Interviewer: The starting design is a 64-residue minibinder against a 3D domain-containing protein from Alicyclobacillus.

Target: MQKESDSSADLEPLGHFTVTAYALTVQSTGKSPGMPGFGITASGSHAHVGRTVAVDPTVIPIGSLIFIDLPGVGWRLAEDTGGAIKGHHIDLLLPSDSKALKFGIKHGVKVYTMSR

Starting design: DEAERYAAKFREFGRYNRENPPTDYDDSLTRYREYAKIMGVDPDDPGAMARFNAATRAIIRAAQ

Here is the predicted structure of the unmutated complex.
């Protein structure tokens, strides 16, 4: 048996997700710069474009490293939540509302995790 | 061959996570940085992260 064939054993498929996007703006989060908790994720970290996603923690535990199989996305850290982010739904942090709108909604996105 | 090189590293990181489950707050960032360190990727370098994501996708395709 080839040991190399176990390469995907630690990349566990989580199934198919709907991926939306948000930005750190009042339109997306209900918080403005200067408000208490602005830019602070549910995990207590400072949100970071290119790293942070919001998840349903009953599906993807906070702290999970996940790989989102979309061009230009890839690895992300599950560190935030949101009231509308439930089930097989991931909300991708982008730099602006304009970019979040252009991203749109992606259905049937394969997602993998390393934490299980 | 690149996928094979990363496969060993993915197994190493998976074991690390099972032995060291994430906790609250700053542990999330520490976890991300340790993962990047094991993979040999500077998480603050967008070009390095792009290559890492491409390598990950190649491993996934090879496993299908």

How does it sit?

Designer: Its three helices cover a largely hydrophobic patch of target strands, around Leu65, Phe67, Trp75 and Met114. The binder supplies Phe10 and Phe13 from helix 1, Tyr32 and Tyr35 from helix 2, and Phe52, Thr56 and Ile60 from helix 3. Every structure and binding change here is a computed prediction, unconfirmed by measurement.

Interviewer: With that design as the baseline, should I expect the binder mutation Asn53→His to leave binding intact, or change it?

Designer: Asn53, in helix 3, touches target Phe67 and Gly74 and hydrogen-bonds to the backbone of Val73 and Trp75. The predicted change is for the worse. No reliable pose emerges; perhaps the larger ring fits poorly in this version of the binder.

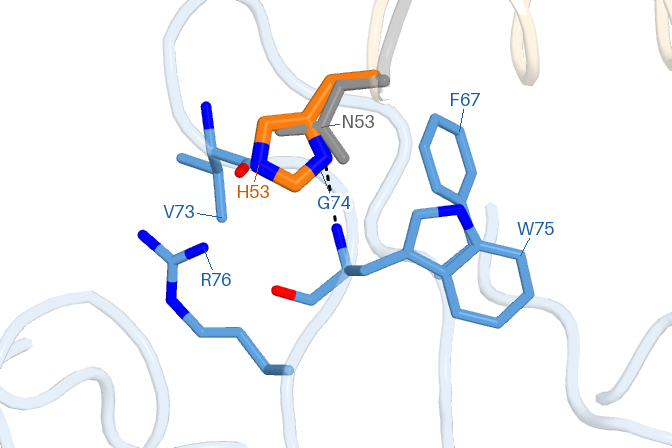
Asn53→His near target Phe67, Val73 and Trp75, with the old side chain gray, the new one orange and target residues blue. The close-ups each come from a single predicted structure, whose polar contacts are dashed; a bond that most other predictions lack is treated as absent in the text.

Interviewer: Would ordering Phe13→Asn with Arg31→Gln give me a better binder?

Designer: Phe13 rests on target Leu65 and Met114, while Arg31 in helix 2 grazes target Gly63. No, a worse one is predicted, with its placement uncertain. Losing hydrophobic cover at position 13 could explain it, though neither mutation is isolated.

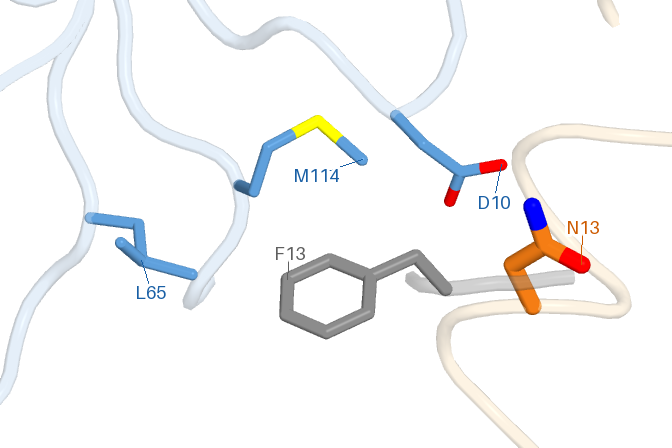
Phe13→Asn, overlaid on the baseline pose near target Leu65 and Met114.

Interviewer: With Tyr25→Phe and Ile60→His, does the binder become less sticky?

Designer: Loop residue Tyr25 lies against target Ser43 and Gly44, and Ile60 against target Phe67 and Tyr112. Yes, far less sticky in the prediction, with no dependable pose. The missing hydroxyl could matter, as could a polar histidine against aromatic rings.

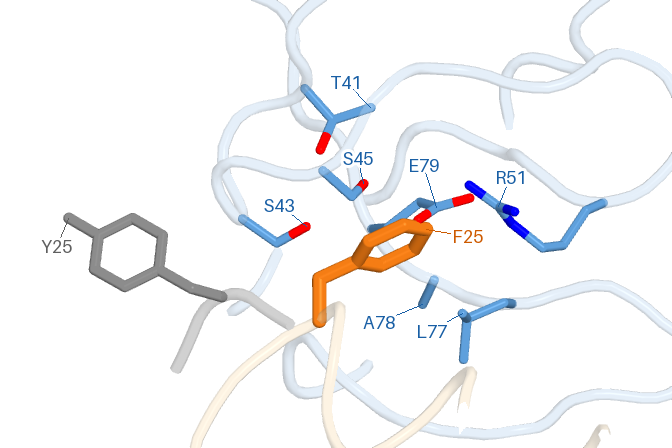
Tyr25→Phe, overlaid on the baseline pose near target Ser43, Ser45 and Glu79.

Interviewer: Is the candidate with Arg11→Glu and Tyr32→Arg a stronger binder?

Designer: Arg11 in helix 1 skims target Asp6, Ser7 and Asp10; Tyr32 presses on target Arg51, Leu65 and Leu77. No, it is predicted to be weaker. Its pose is unresolved, but each mutation may bring like charges together.

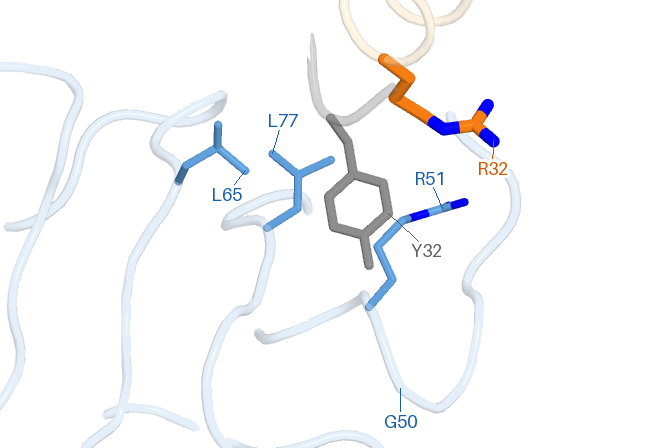
Tyr32→Arg, overlaid on the baseline pose near target Arg51, Leu65 and Leu77.

Interviewer: Should I expect Met49→Val to change binding?

Designer: Met49, in helix 3, only brushes target Trp75. Predicted binding stays about the same. Valine makes no lasting contact, and the binder's Tyr35 and Asn53 lose target Met114 and Gly74, respectively. The position seems peripheral, and the mutation isn't kept.

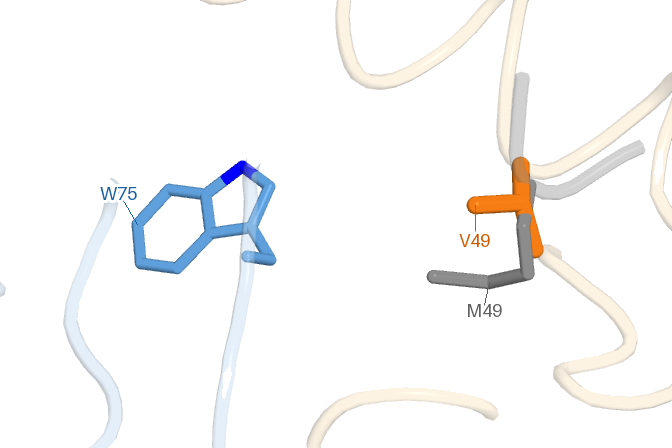
Met49→Val beside target Trp75.

Interviewer: Would Asp24→Gln with Arg31→Lys give me a better binder than I have now?

Designer: Loop residue Asp24 has no stable partner, and Arg31 just reaches target Gly63. No, a roughly equivalent binder is predicted, so the baseline stands. Glutamine grazes target Ile62, lysine holds nothing, and binder Ile60 picks up target Leu11. Keeping the positive charge may make the lysine swap mild.

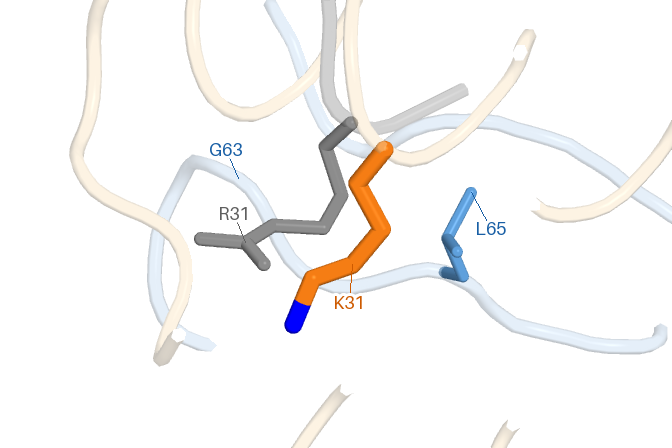
Arg31→Lys near target Gly63 and Leu65.

Interviewer: Do Phe10→Asp and Phe13→Ile make it less sticky?

Designer: Phe10 nestles against target Leu11, Trp75 and Met114, and Phe13 against target Leu65 and Met114. Yes, less sticky, as modelled. There is no trustworthy pose, but burying aspartate on that oily surface is probably costly, and isoleucine may contribute.

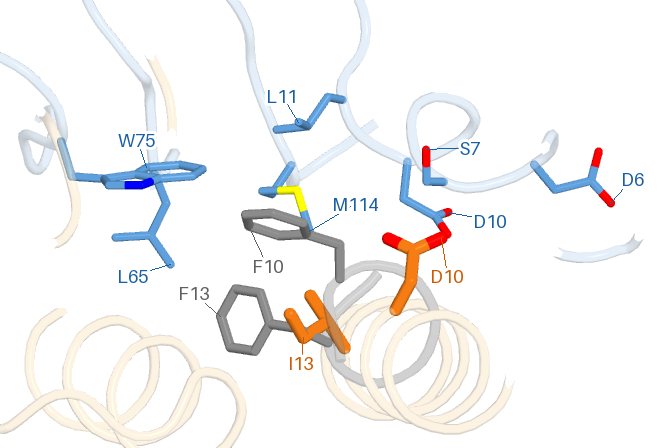
Phe10→Asp and Phe13→Ile, overlaid on the baseline pose near target Leu11, Leu65, Trp75 and Met114.

Interviewer: Is the candidate with Asp24→Pro and Tyr32→Glu stronger?

Designer: Asp24 holds nothing steadily, whereas Tyr32 covers target Arg51, Leu65 and Leu77. No, it is computed to be weaker, and cannot be placed reliably. Glutamate might complement the arginine, but probably cannot replace a ring against the leucines. Proline's share is unknown.

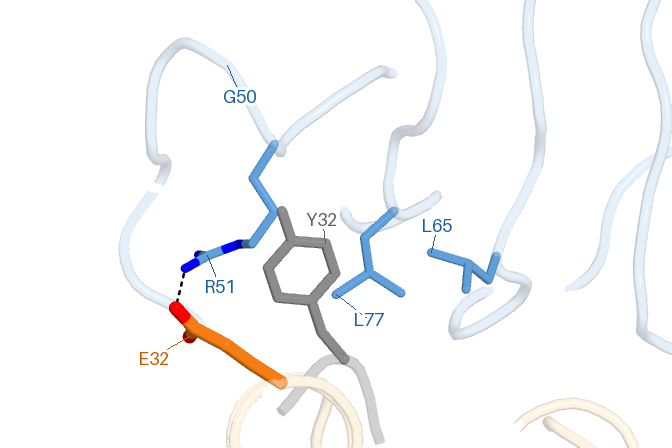
Tyr32→Glu near target Arg51, Leu65 and Leu77.

Interviewer: Should Gly14→Arg leave binding intact, or change it?

Designer: Gly14, in helix 1, scarcely reaches target Met114. The predicted change is for the better, and this becomes the baseline. Arginine forms a salt bridge with target Asp10 and leans on Ser115, while binder Phe10 gains target Asp10 and binder Ile60 gains target Leu11. A long, positive side chain apparently reaches partners that glycine cannot.

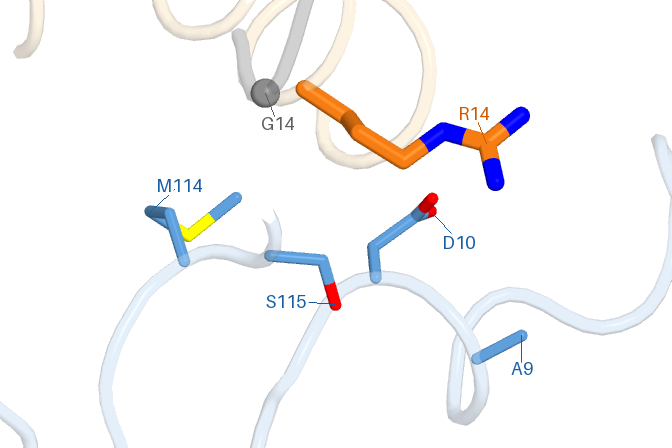
Gly14→Arg near target Asp10, Met114 and Ser115.

Interviewer: Would ordering Tyr32→Trp with Tyr35→Phe improve on that?

Designer: Tyr32 sits on target Arg51, Leu65 and Leu77, and Tyr35 on target Leu65. Yes, a far better binder is predicted, and both carry forward. Tryptophan adds target Trp75 and Arg76; phenylalanine adds target Trp75 and Met114. Binder Arg14 also gains target Met114 and hydrogen bonds to the backbone of Ser115 and Arg116. A broader ring and a less polar one plausibly cover the strands better, but the credit belongs to the pair.

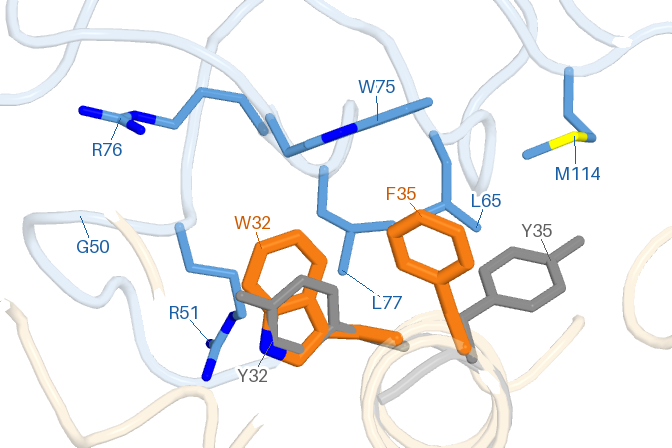
Tyr32→Trp and Tyr35→Phe near target Arg51, Leu65, Trp75 and Leu77.

Interviewer: With Ala7→Arg and Met39→Phe, does it become less sticky?

Designer: Ala7 in helix 1 lightly touches target Ser7 and Asp10; Met39 in helix 2 has no regular contact. Yes, much less sticky, by prediction. Neither replacement engages the target. Binder Arg14 gains a hydrogen bond to target Ala9's backbone but loses the one to Ser115, along with packing against Asp10 and Met114. Added bulk may disturb how helix 1 sits.

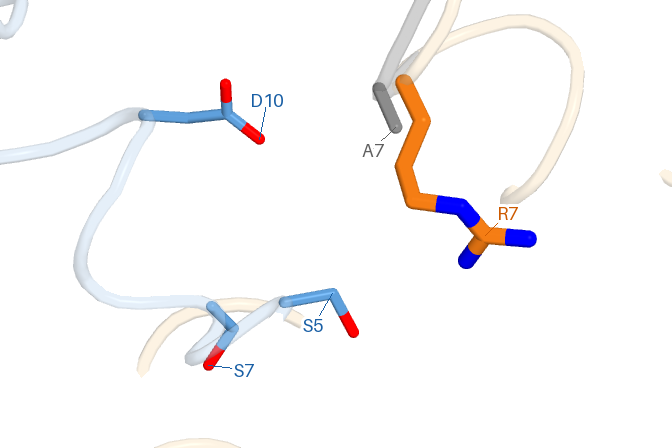
Ala7→Arg near target Ser5, Ser7 and Asp10.

Interviewer: Is Asp27→Pro with Asn53→His a stronger binder?

Designer: Loop residue Asp27 lacks a steady partner; Asn53 still touches target Phe67 and Gly74 and bonds to the backbone of Val73 and Trp75. Yes, it is predicted to be stronger, and becomes the baseline. Histidine keeps those bonds and packs against target Val73, Gly74 and Trp75. Proline meets target Gly44, and binder Pro22, Asp24 and Tyr25 gain contacts, though Ser28 and Trp32 shed some. Since histidine alone fares worse in the starting design, proline may help by stiffening the loop, or the intervening mutations may accommodate histidine.

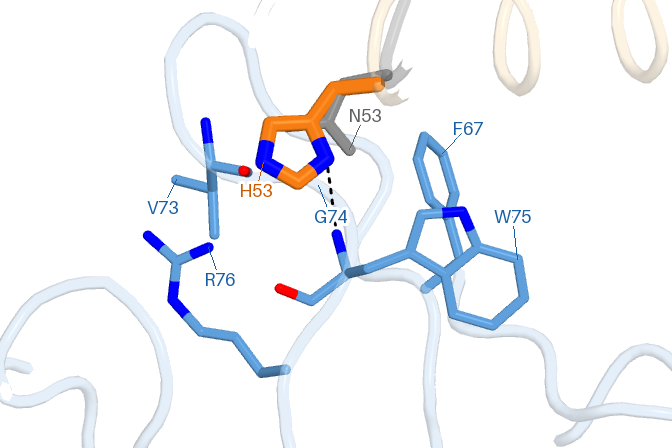
Asn53→His near target Val73, Gly74 and Trp75.

Interviewer: Should I expect Tyr25→Ala with Phe35→Leu to change binding?

Designer: Tyr25 lies on target Gly44, and Phe35 on target Leu65 and Trp75. Predicted binding changes greatly, for the worse. Leucine keeps its partners, but alanine has none, and binder Phe10, Arg14 and Pro22 lose contacts while Arg31 and Trp32 gain some. Smaller side chains may let the binder shift.

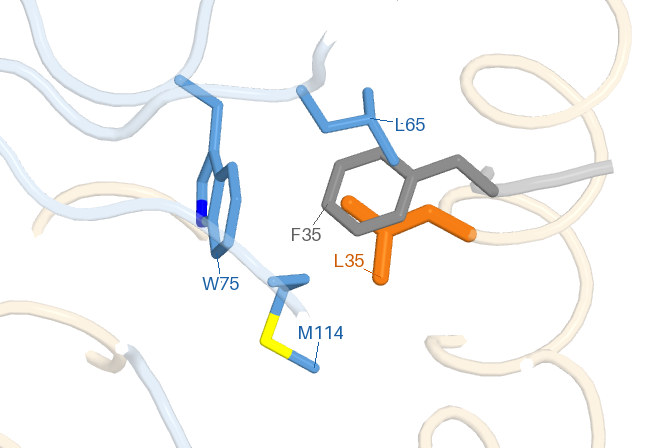
Phe35→Leu near target Leu65, Trp75 and Met114.

Interviewer: Would ordering Gln64→Tyr give me a better binder?

Designer: Gln64, the binder's final residue, brushes target Lys110 and Tyr112. No, a worse one is expected. Tyrosine hydrogen-bonds to the backbone of target Ser8 and Leu11 and touches Ser8, Pro13 and Tyr112. Those added contacts don't explain the result.

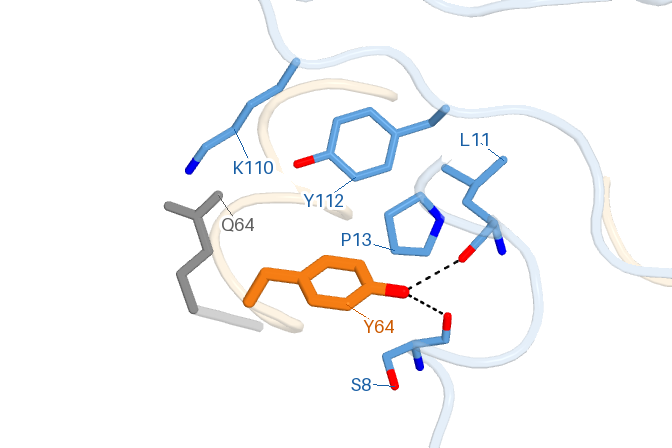
Gln64→Tyr near target Ser8, Leu11, Pro13 and Tyr112.

Interviewer: Does Arg31→Glu make the binder less sticky?

Designer: In this baseline, Arg31 hydrogen-bonds to the backbone of target Gly63. Yes, it is modelled as far less sticky. Glutamate only grazes target Gly63 and Arg116, and binder Pro22, Asp24 and Tyr25 lose their packing, despite gains at Ser28 and Trp32. Glutamate cannot donate that hydrogen bond, which may help hold the nearby loop against the target.

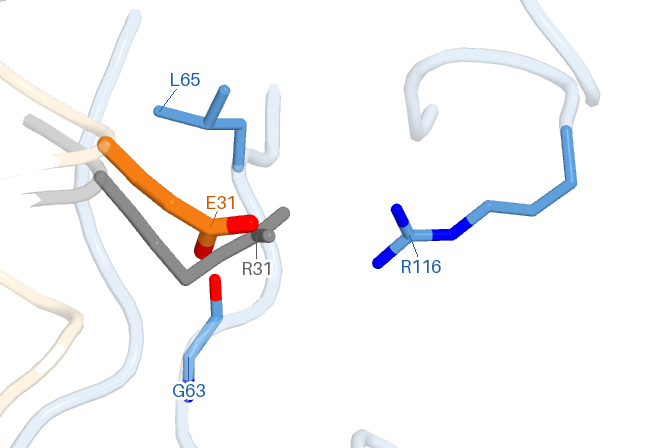
Arg31→Glu near target Gly63, Leu65 and Arg116.

Interviewer: Is the candidate with His53→Leu and Thr56→Trp stronger?

Designer: His53 bonds to the backbone of target Val73 and Trp75; Thr56 touches target Phe67 and Trp75, hydrogen-bonding to the latter. No, it is predicted to be far weaker, with no settled pose. Lost hydrogen bonds and crowding by tryptophan are both plausible causes.

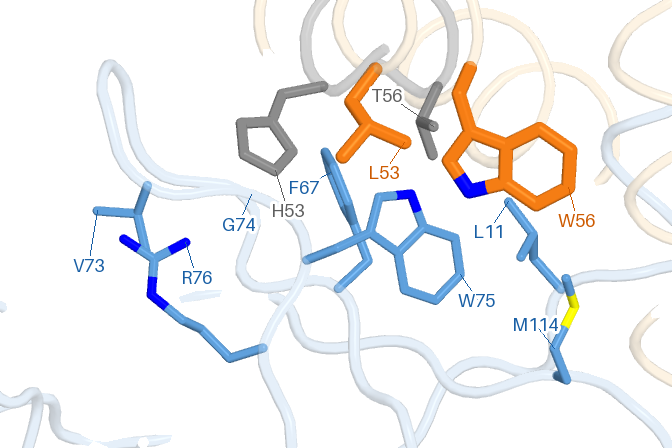
His53→Leu and Thr56→Trp, overlaid on the baseline pose near target Phe67, Val73 and Trp75.

Interviewer: Should I expect Phe52→Ala to leave binding intact, or change it?

Designer: Phe52 rests against target Trp75. The prediction is a large change for the worse. Alanine hardly reaches that ring, although binder Trp32 now meets it. Binder Leu29 and His53 lose their packing against target Ser45 and Val73, respectively. The phenyl ring likely fills space that a methyl group leaves empty.

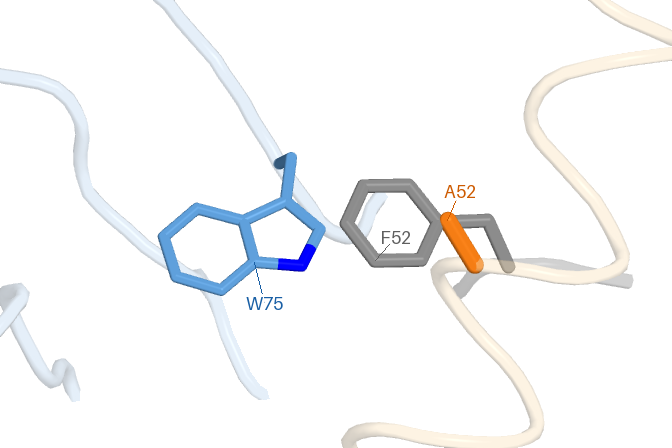
Phe52→Ala beside target Trp75.

Interviewer: Would Tyr25→Arg with Phe52→Leu give me a better binder?

Designer: Tyr25 contacts target Gly44, and Phe52 target Trp75. No, a worse one is predicted. Leucine still reaches that tryptophan, and binder Trp32 joins it, but arginine finds no stable partner and binder Pro22, Asp24 and Asp26 lose contacts. A loosened loop or leucine's smaller surface could be responsible.

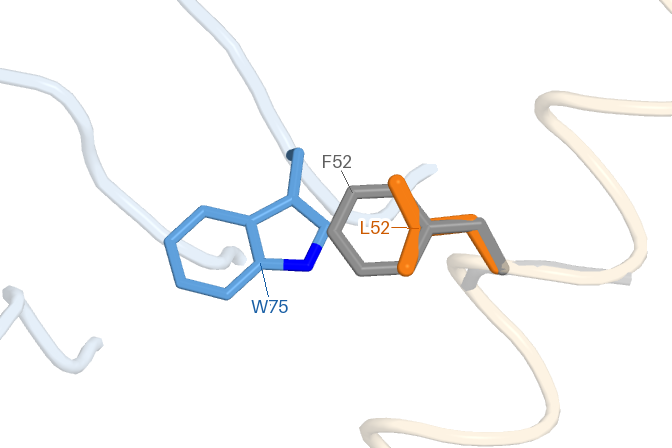
Phe52→Leu beside target Trp75.

Interviewer: Which design comes out best overall?

Designer: The one carrying Gly14→Arg, Asp27→Pro, Tyr32→Trp, Tyr35→Phe and Asn53→His. It is predicted to bind far better than the start, with a confidently modelled interface.

Final design: DEAERYAAKFREFRRYNRENPPTDYDPSLTRWREFAKIMGVDPDDPGAMARFHAATRAIIRAAQ

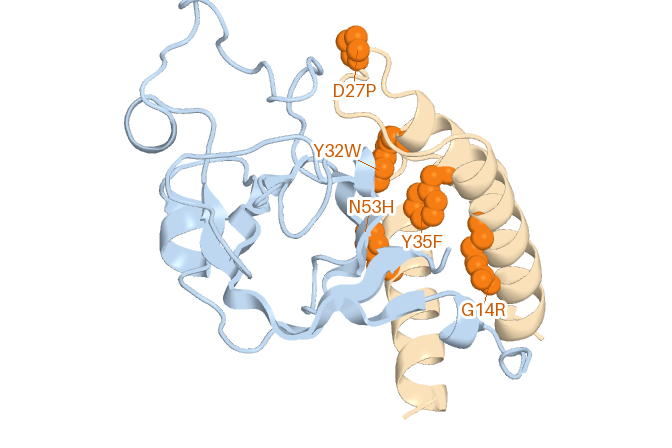
The whole final complex, with the target pale blue, the binder pale orange and side chains that differ from the start as orange spheres.

Interviewer: What does this target want from a binder?

Designer: The predictions favor aromatic side chains at binder positions 10, 13, 32, 35 and 52, covering the target around Leu65, Trp75 and Met114, with binder Trp32 and Phe35 preferred as a pair. Binder Thr56, Arg57 and Ile60 cover target Phe67, the arginine also pairing with target Asp69.

Around that core, they favor binder Arg14 reaching target Asp10, and hydrogen-bond donors at positions 31 and 53 facing the target backbone. Binder His53 is favored only in a candidate that also has Pro27, and every candidate replacing Tyr25 fares worse, though always alongside another mutation.

They disfavor glutamate at 31, alanine at 52 and tyrosine at 64. The paired mutations also suggest avoiding charged or small polar side chains in the aromatic core, and extra bulk at 7 or 56.